# Shaping a minibinder against prefoldin subunit 6

The surface covered by this 90-residue minibinder consisted of two β-strands, the short turn joining them, and parts of the two flanking helices. It belongs to prefoldin subunit 6 from flowering plants (Mesangiospermae). All structures and outcomes described here were predicted by a model, and none was measured in an experiment.

Target sequence: MGSSSALRELQRELETKTNDHSKIQKDISKNHQVRKKYTIQLGENELVLKELDLLSDDANVFKLIGPVLVKQDLAEARANVRKRIEYITAELKRLDATLQDMEEKQNSKKEAIFKIQQRIQSLQAGKAKA

Starting binder: QPNVLIYIDYDKWEEELDGLDVDGLRRVLEAMARLLAKVKRALAAAIAASSGSSASISRITNLKIGVRQKERGIELAEEFLRRKEEEDNQ

In silico complex, binder last:
């Protein structure tokens, strides 16, 4: 099998690895968008909890739903907001772990691509001299 | 006036806004503008009356949080309105 056949196989492998890298990069971007949304929601819920914690026990709490104010029980509102913060915090931890795993896989594909490119360059440089 | 908190459930706010047509979004923005104006007036009055006491500072802090929350809600509703108006023009 000549160097021309070896070069074609490397070029096919490069194309495959490059497509795989592009796909995982898209998935990483989508996960970052979800992470950003949860980070904003966490900040807003933390502000609400801070405000709820400053209220006296006889305070009136309303949730804005569309243009309408709906009265809320203070203890239930506080508990629901705490529960939501706990949920979002857990989701952010899970997303961070998922992103770390995806980034490790992306780095492995970058290394494989780099090695394939070096082998192609070596074969092409040998041909040019010849 | 009794202690009152009005807040937005940001978890569900996007879903609620997405379910509204252009007229519904305009009504939400009108209601939010009136509410924001009320809270801003209360904040200005609280600042003007401030003695520098712990109670005065806490009240000002709470009103600033309320203003920020209403401004954030309006920004999101304006984004949904812009999208719905663009869709209607296609």
């Amino acid at each position: 099998m000549g160097s021309s056949s070896a070069l074609r196989e490397l070029q096919r492998e490069l194309e495959t690895k490059t497509n795989d890298h592009s796909k995982i990069q898209k998935d990483i971007s989508k996960n970052h968008q979800v992470r950003k949304k949860y980070t904003i929601q966490l900040g807003e819920n933390e502000l609400v909890l801070k405000e709820l914690d400053l209220l006296s026990d006889d305070a009136n709490v309303f949730k804005l739903i569309g243009p309408v104010l709906v009265k809320q029980d203070l203890a239930e509102a506080r508990a629901n907001v705490r529960k939501r913060i706990e949920y979002i915090t857990a989701e952010l931890k899970r997303l961070d772990a998922t992103l770390q795993d995806m980034e490790e896989k992306q780095n492995s594909k970058k290394e494989a691509i780099f090695k394939i490119q070096q082998r192609i360059q070596s074969l092409q440089a040998g041909k040019a001299k010849a | 006036q009794p202690n009152v908190l009005i807040y937005i459930d940001y978890d569900k706010w996007e879903e609620e806004l997405d379910g509204l047509d252009v007229d519904g979004l305009r009504r939400v923005l009108e209601a939010m503008a009136r509410l924001l104006a009320k809270v801003k007036r209360a904040l200005a009055a609280a600042i003007a009356a401030s003695s520098g006491s712990s109670a005065s500072i806490s009240r000002i802090t709470n009103l600033k949080i309320g203003v920020r929350q209403k401004e954030r809600g309006i920004e999101l509703a304006e984004e949904f309105l812009r999208r719905k108006e663009e869709e209607d023009n296609q």

Each step was built on, and compared with, the best design up to that point, called the baseline. Mutations always refer to the binder.

## 1. I8V+D9A+D11N

I8V+D9A+D11N was disfavored by the calculation. It shortened a side chain on the binder's strand and removed two negative charges just beyond it. Neither this variant nor the starting design could be placed reliably on the target, so no contacts explained the decline.

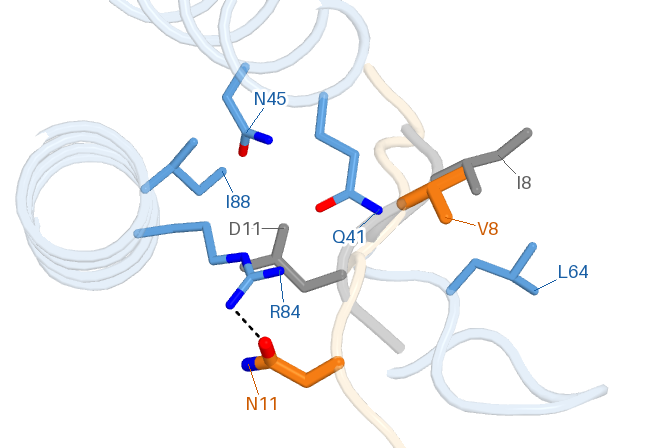
D11N and I8V near target Gln41, Leu64 and Arg84, with old side chains in gray, new ones in orange and target residues in blue. Only one of the repeated predictions is pictured each time, with dashes for its possible hydrogen bonds; the text follows the consensus of the predictions, so the two can differ.

## 2. E16R+N62H+R68S

The calculation also disfavored E16R+N62H+R68S. These mutations reversed a charge in the binder's first helix and changed two polar residues in its third. The binding mode remained uncertain, as did the cause.

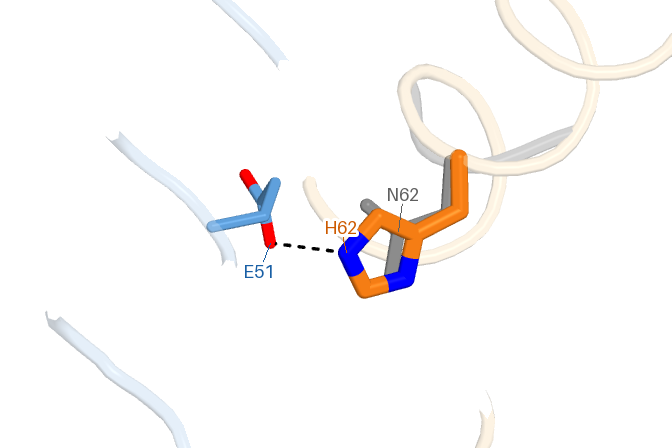
N62H beside target Glu51, with the old binder superimposed on the new pose.

## 3. I57E+N62S

I57E+N62S left the prediction essentially unchanged. Adding a charge and shrinking a polar side chain, both in the third helix, produced no dependable complex, and the starting design remained the baseline.

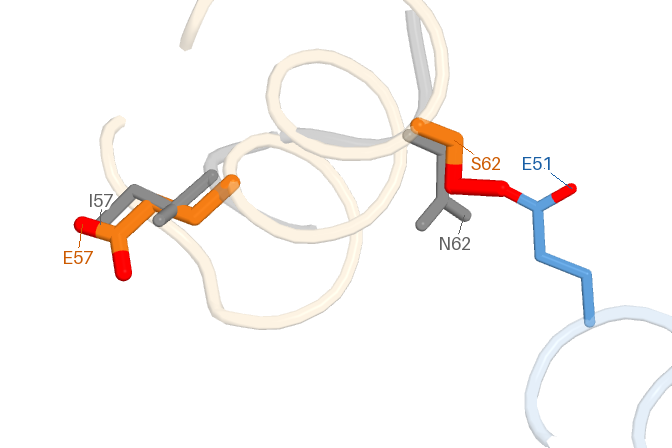
N62S and I57E with target Glu51, the old binder overlaid on the new pose.

## 4. D11E+E16Y

D11E+E16Y made no appreciable difference either. One acidic side chain in the first helix grew longer and another became aromatic, but the model still could not settle where the binder sat.

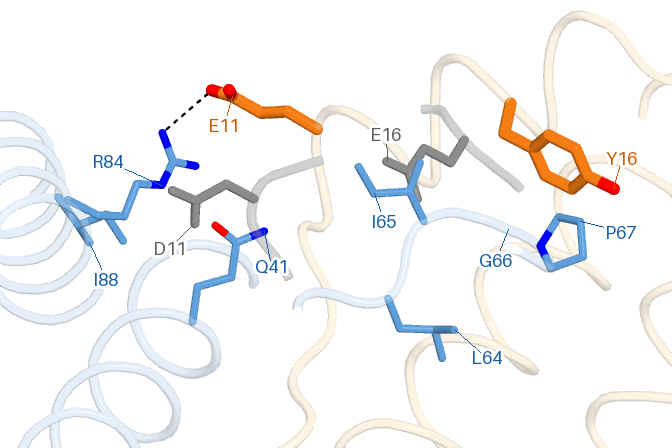
E16Y and D11E with target Ile65, Gly66, Pro67 and Arg84.

## 5. E16Y+M32L+K70V

With E16Y+M32L+K70V, the modelled interface improved greatly, and all three mutations entered the baseline. The binder now had a well-defined position. Its Tyr16 lay against the target's turn at Ile65, Gly66 and Pro67, while its Leu32, on the second helix, met target Leu64 and Pro67. Val70, on the third helix, only grazed target Leu64.

A plausible reading is that this nonpolar turn preferred uncharged neighbors to glutamate and lysine. No mutation can take the credit alone, and E16Y had not been enough when paired with D11E.

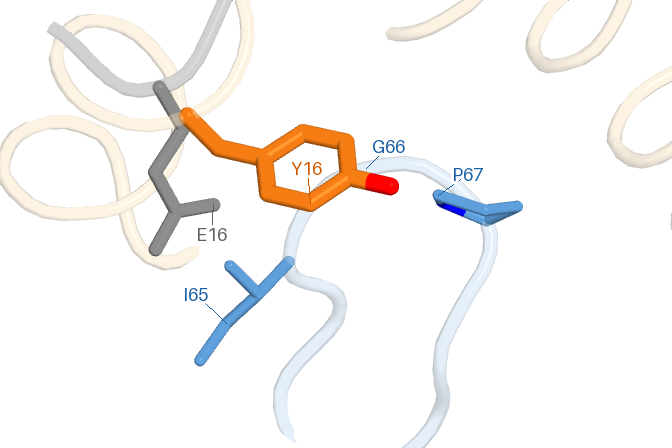
E16Y at target Ile65, Gly66 and Pro67, with the old binder superimposed on the new pose.

## 6. L5Y+I65K

L5Y+I65K made the modelled interface deteriorate sharply. Binder Leu5 had rested against target Leu52 and Leu55, its backbone hydrogen-bonded to Asn60 and Phe62. Tyrosine kept those contacts and added a hydrogen bond to target Glu51. Binder Ile65 had touched target Leu47 and Glu51, whereas lysine reached only Glu51.

Elsewhere, the backbone bond from binder Asp9 to target Leu64 disappeared, as did the hydrogen bond from binder Tyr7 to target Gln72. The bulkier ring may have shifted the strand, or the lost nonpolar contact may have mattered more.

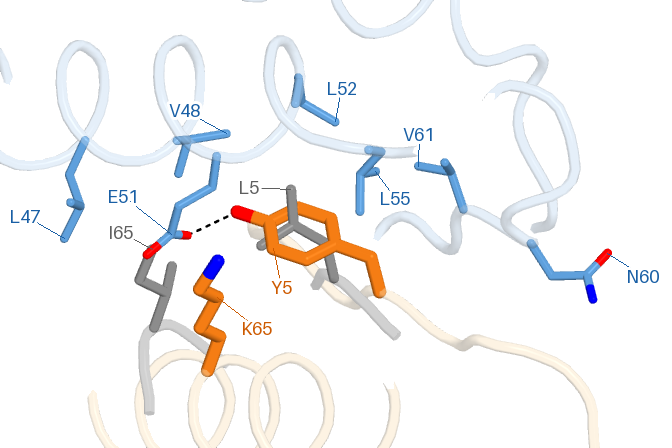
L5Y and I65K among target Leu47, Glu51, Leu52 and Leu55.

## 7. L5E+I8Q+K12H

L5E+I8Q+K12H was strongly disfavored, and the binder could no longer be positioned with confidence. In the baseline, Ile8 had merely brushed target Leu64, and Lys12 had leaned on target Ile65. Putting a carboxylate where Leu5 met two target leucines was probably costly, since burying a charge strips away its water, though the three effects were not separated.

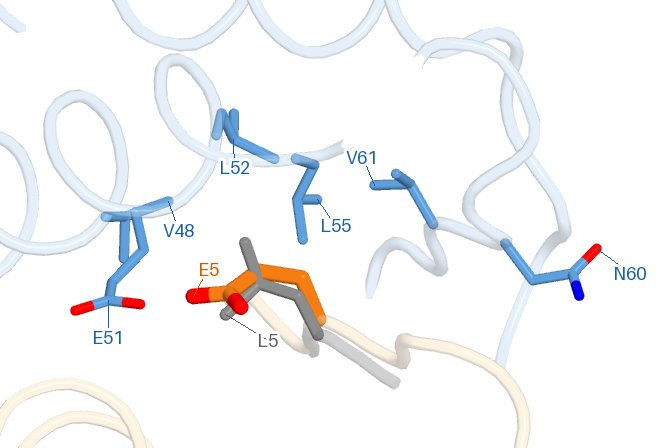
L5E with target Val48, Glu51, Leu52 and Leu55.

## 8. N3P+Y10R+K12E

The modelled interface deteriorated badly under N3P+Y10R+K12E. Binder Tyr10 had contacted target Gln41 and Arg84 and hydrogen-bonded to Glu44. Arginine kept only the Gln41 contact and brought a positive charge close to Arg84, making repulsion a reasonable suspect.

Binder Pro3 retained asparagine's contacts and added target Ala59. Binder Glu12 gave up target Ile65 for a salt bridge with Lys63, while binder Asp9 lost both its own bridge to that lysine and its backbone bond to target Leu64.

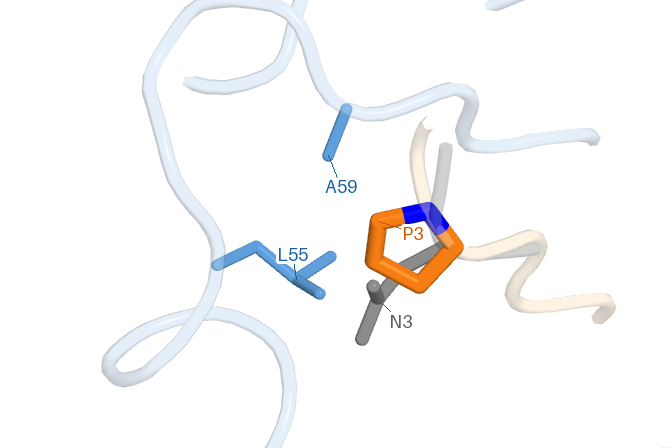
N3P next to target Leu55 and Ala59.

## 9. P2H+Y7D+D9V

P2H+Y7D+D9V was heavily disfavored and left no reliable binding mode. Binder Pro2 had been peripheral, but Tyr7 had nestled among target Val48, Val61, Phe62, Lys63, Ala77 and Val81, with a hydrogen bond to Gln72. A small, charged aspartate would be expected to fill that largely nonpolar site poorly. Valine at position 9 also could not replace the salt bridge from Asp9 to target Lys63.

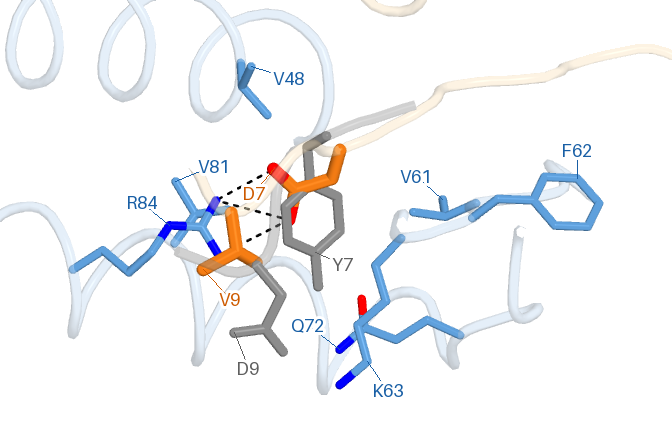
Y7D and D9V with target Val48, Lys63, Gln72 and Val81.

## 10. Y7W+E14Q

Y7W+E14Q caused the modelled interface to deteriorate. Tryptophan preserved tyrosine's backbone pairing and a hydrogen bond to target Gln72, and reached Asn80, but it no longer fitted against Val61, Phe62 or Ala77. The backbone bond between binder Asp9 and target Leu64 was also lost. Position 14 had no lasting target contact before or after, so the shape of the larger ring was the likelier cause.

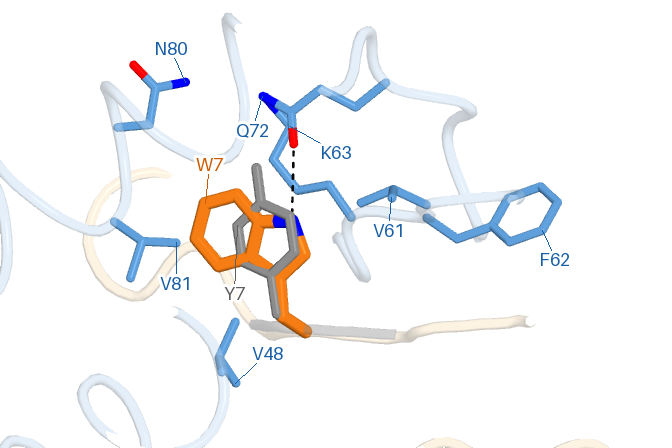
Y7W among target Val48, Val61, Gln72, Asn80 and Val81.

## 11. K12E+W13S

The calculation favored K12E+W13S, and both mutations were carried forward. Like the lysine before it, binder Glu12 touched target Ile65, but it also formed a salt bridge with Lys63. Binder Trp13 had lain across target Leu64, Ile65 and Gly66, whereas serine hydrogen-bonded to the backbone of Leu64 and Gly66.

These specific polar interactions may have outweighed the lost bulk. K12E had also appeared in the disfavored step 8, so its salt bridge was no guarantee of a gain. This time, binder Asp9 kept its interactions too.

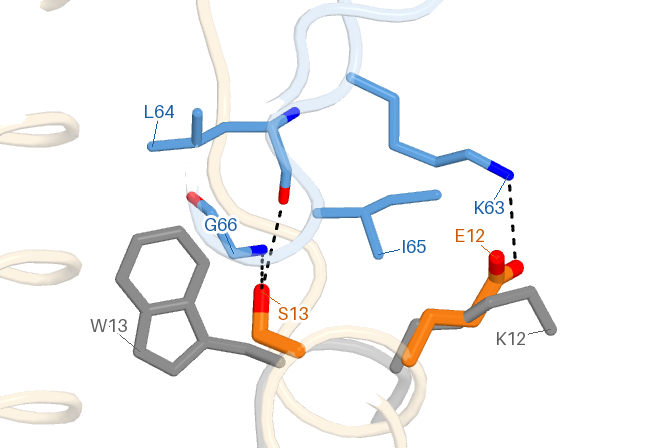
W13S and K12E along target Lys63, Leu64, Ile65 and Gly66.

## 12. N3P+V4T+N62S

N3P+V4T+N62S came out level with the new baseline and was not kept. Binder Pro3 again added target Ala59, and Thr4 sat against target Phe62 as the similarly shaped valine had. Ser62 hydrogen-bonded to target Glu51, which asparagine had only skimmed. The extra contacts brought no net benefit, but the tolerance of proline here strengthened the suspicion of Y10R in step 8.

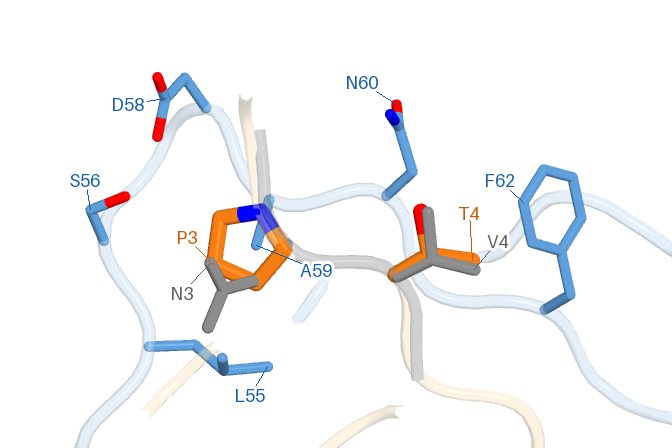
N3P and V4T near target Leu55, Ala59, Asn60 and Phe62.

## 13. I6V+D11Q+Q69L

After I6V+D11Q+Q69L, the modelled interface deteriorated. Valine maintained the contact of binder Ile6 with target Leu69. Gln11 lost the salt bridge that Asp11 had made with target Arg84, and binder Tyr10 lost touch with that arginine as well. At binder position 69, a glutamine with only glancing contacts became a leucine pressed against the charged target Glu44. That mismatch or the reduced coverage of Arg84 could have been responsible.

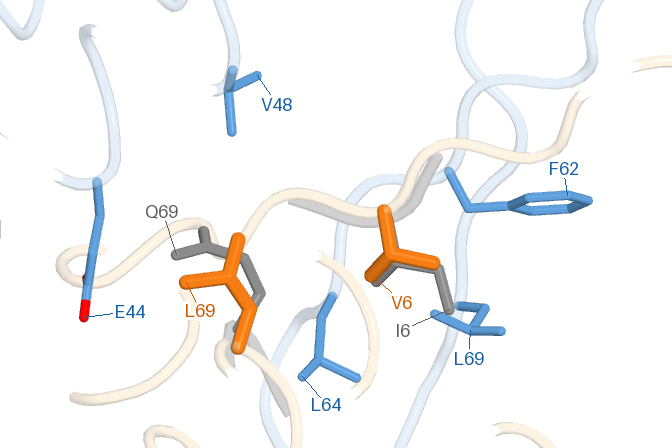
I6V and Q69L with target Glu44, Val48, Leu64 and Leu69.

## 14. L5E+N62F

L5E+N62F was disfavored by the calculation. Binder Glu5 kept its backbone bonds and its contact with target Leu52 but lost Leu55. Binder Phe62 settled against target Glu51 and Leu55 more closely than asparagine had. Together with steps 6 and 7, this suggested that position 5 suited leucine, although it was never mutated alone.

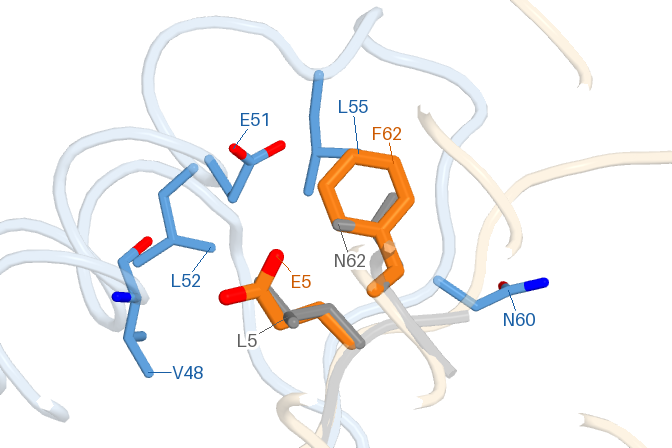
L5E and N62F beside target Glu51, Leu52 and Leu55.

## 15. I6V+D11L+N62Y

The modelled interface held steady with I6V+D11L+N62Y, so the baseline stood. Binder Val6 still touched target Leu69, and Tyr62 lay against target Glu51 and Leu55. Leu11 exchanged the salt bridge for packing against target Arg84 and Tyr87. Binder Asp9 lost its bridge to target Lys63 but picked up Asn80 and Arg84.

Thus I6V and the loss of Asp11, both shared with step 13, could be tolerated, perhaps because the new contacts compensated.

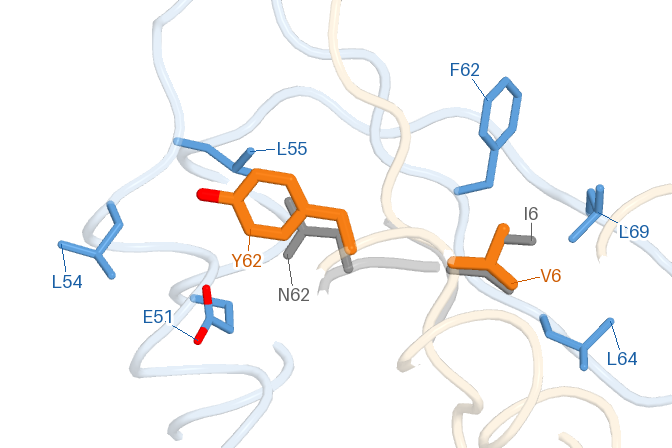
I6V and N62Y with target Glu51, Leu55, Phe62 and Leu69.

## 16. V28A+S51D

V28A+S51D was neither favored nor disfavored, and was not retained. Alanine still reached target Pro67, as binder Val28 had, while loop position 51 made no persistent contact as either serine or aspartate.

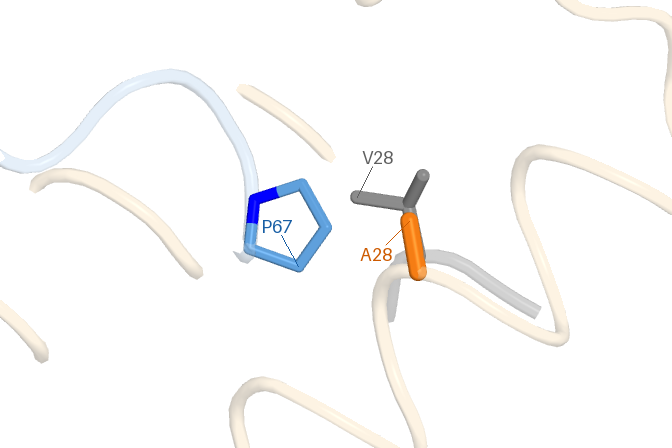
V28A beside target Pro67.

## The best design and what the target wanted

The best design was that of step 11, carrying K12E+W13S+E16Y+M32L+K70V. The calculation favored it far above the start and predicted its interface with confidence.

Final binder: QPNVLIYIDYDESEEYLDGLDVDGLRRVLEALARLLAKVKRALAAAIAASSGSSASISRITNLKIGVRQVERGIELAEEFLRRKEEEDNQ

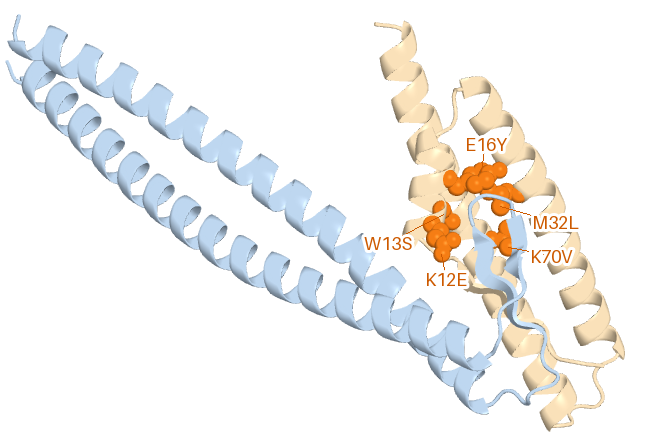
The final complex, with the target in pale blue, the binder in pale orange and side chains that differ from the start as orange spheres.

The predictions favored a binder that extended the target's β-sheet, with binder positions 3, 5, 7 and 9 making backbone hydrogen bonds to target Asn60, Phe62 and Leu64. Along that strand, they preferred leucine at 5, against target Leu52 and Leu55, and tyrosine at 7, between the target's strand and helices.

Around the target's turn, the favored combination was nonpolar cover from binder Tyr16 and Leu32, an uncharged Val70 nearby, and a small hydrogen-bonding residue at 13. Complementary charges lined the edges: binder Asp9 and Glu12 with target Lys63, binder Asp11 with target Arg84, and binder Arg72 with target Glu44. Binder positions 3, 4, 28, 51 and 62 accepted some substitutions without predicted gain.

Because mutations always came in groups, the cautions are inferences. The predictions argued against acidic residues at binder positions 5 and 7, larger rings at either, and a positive charge at position 10 facing target Arg84.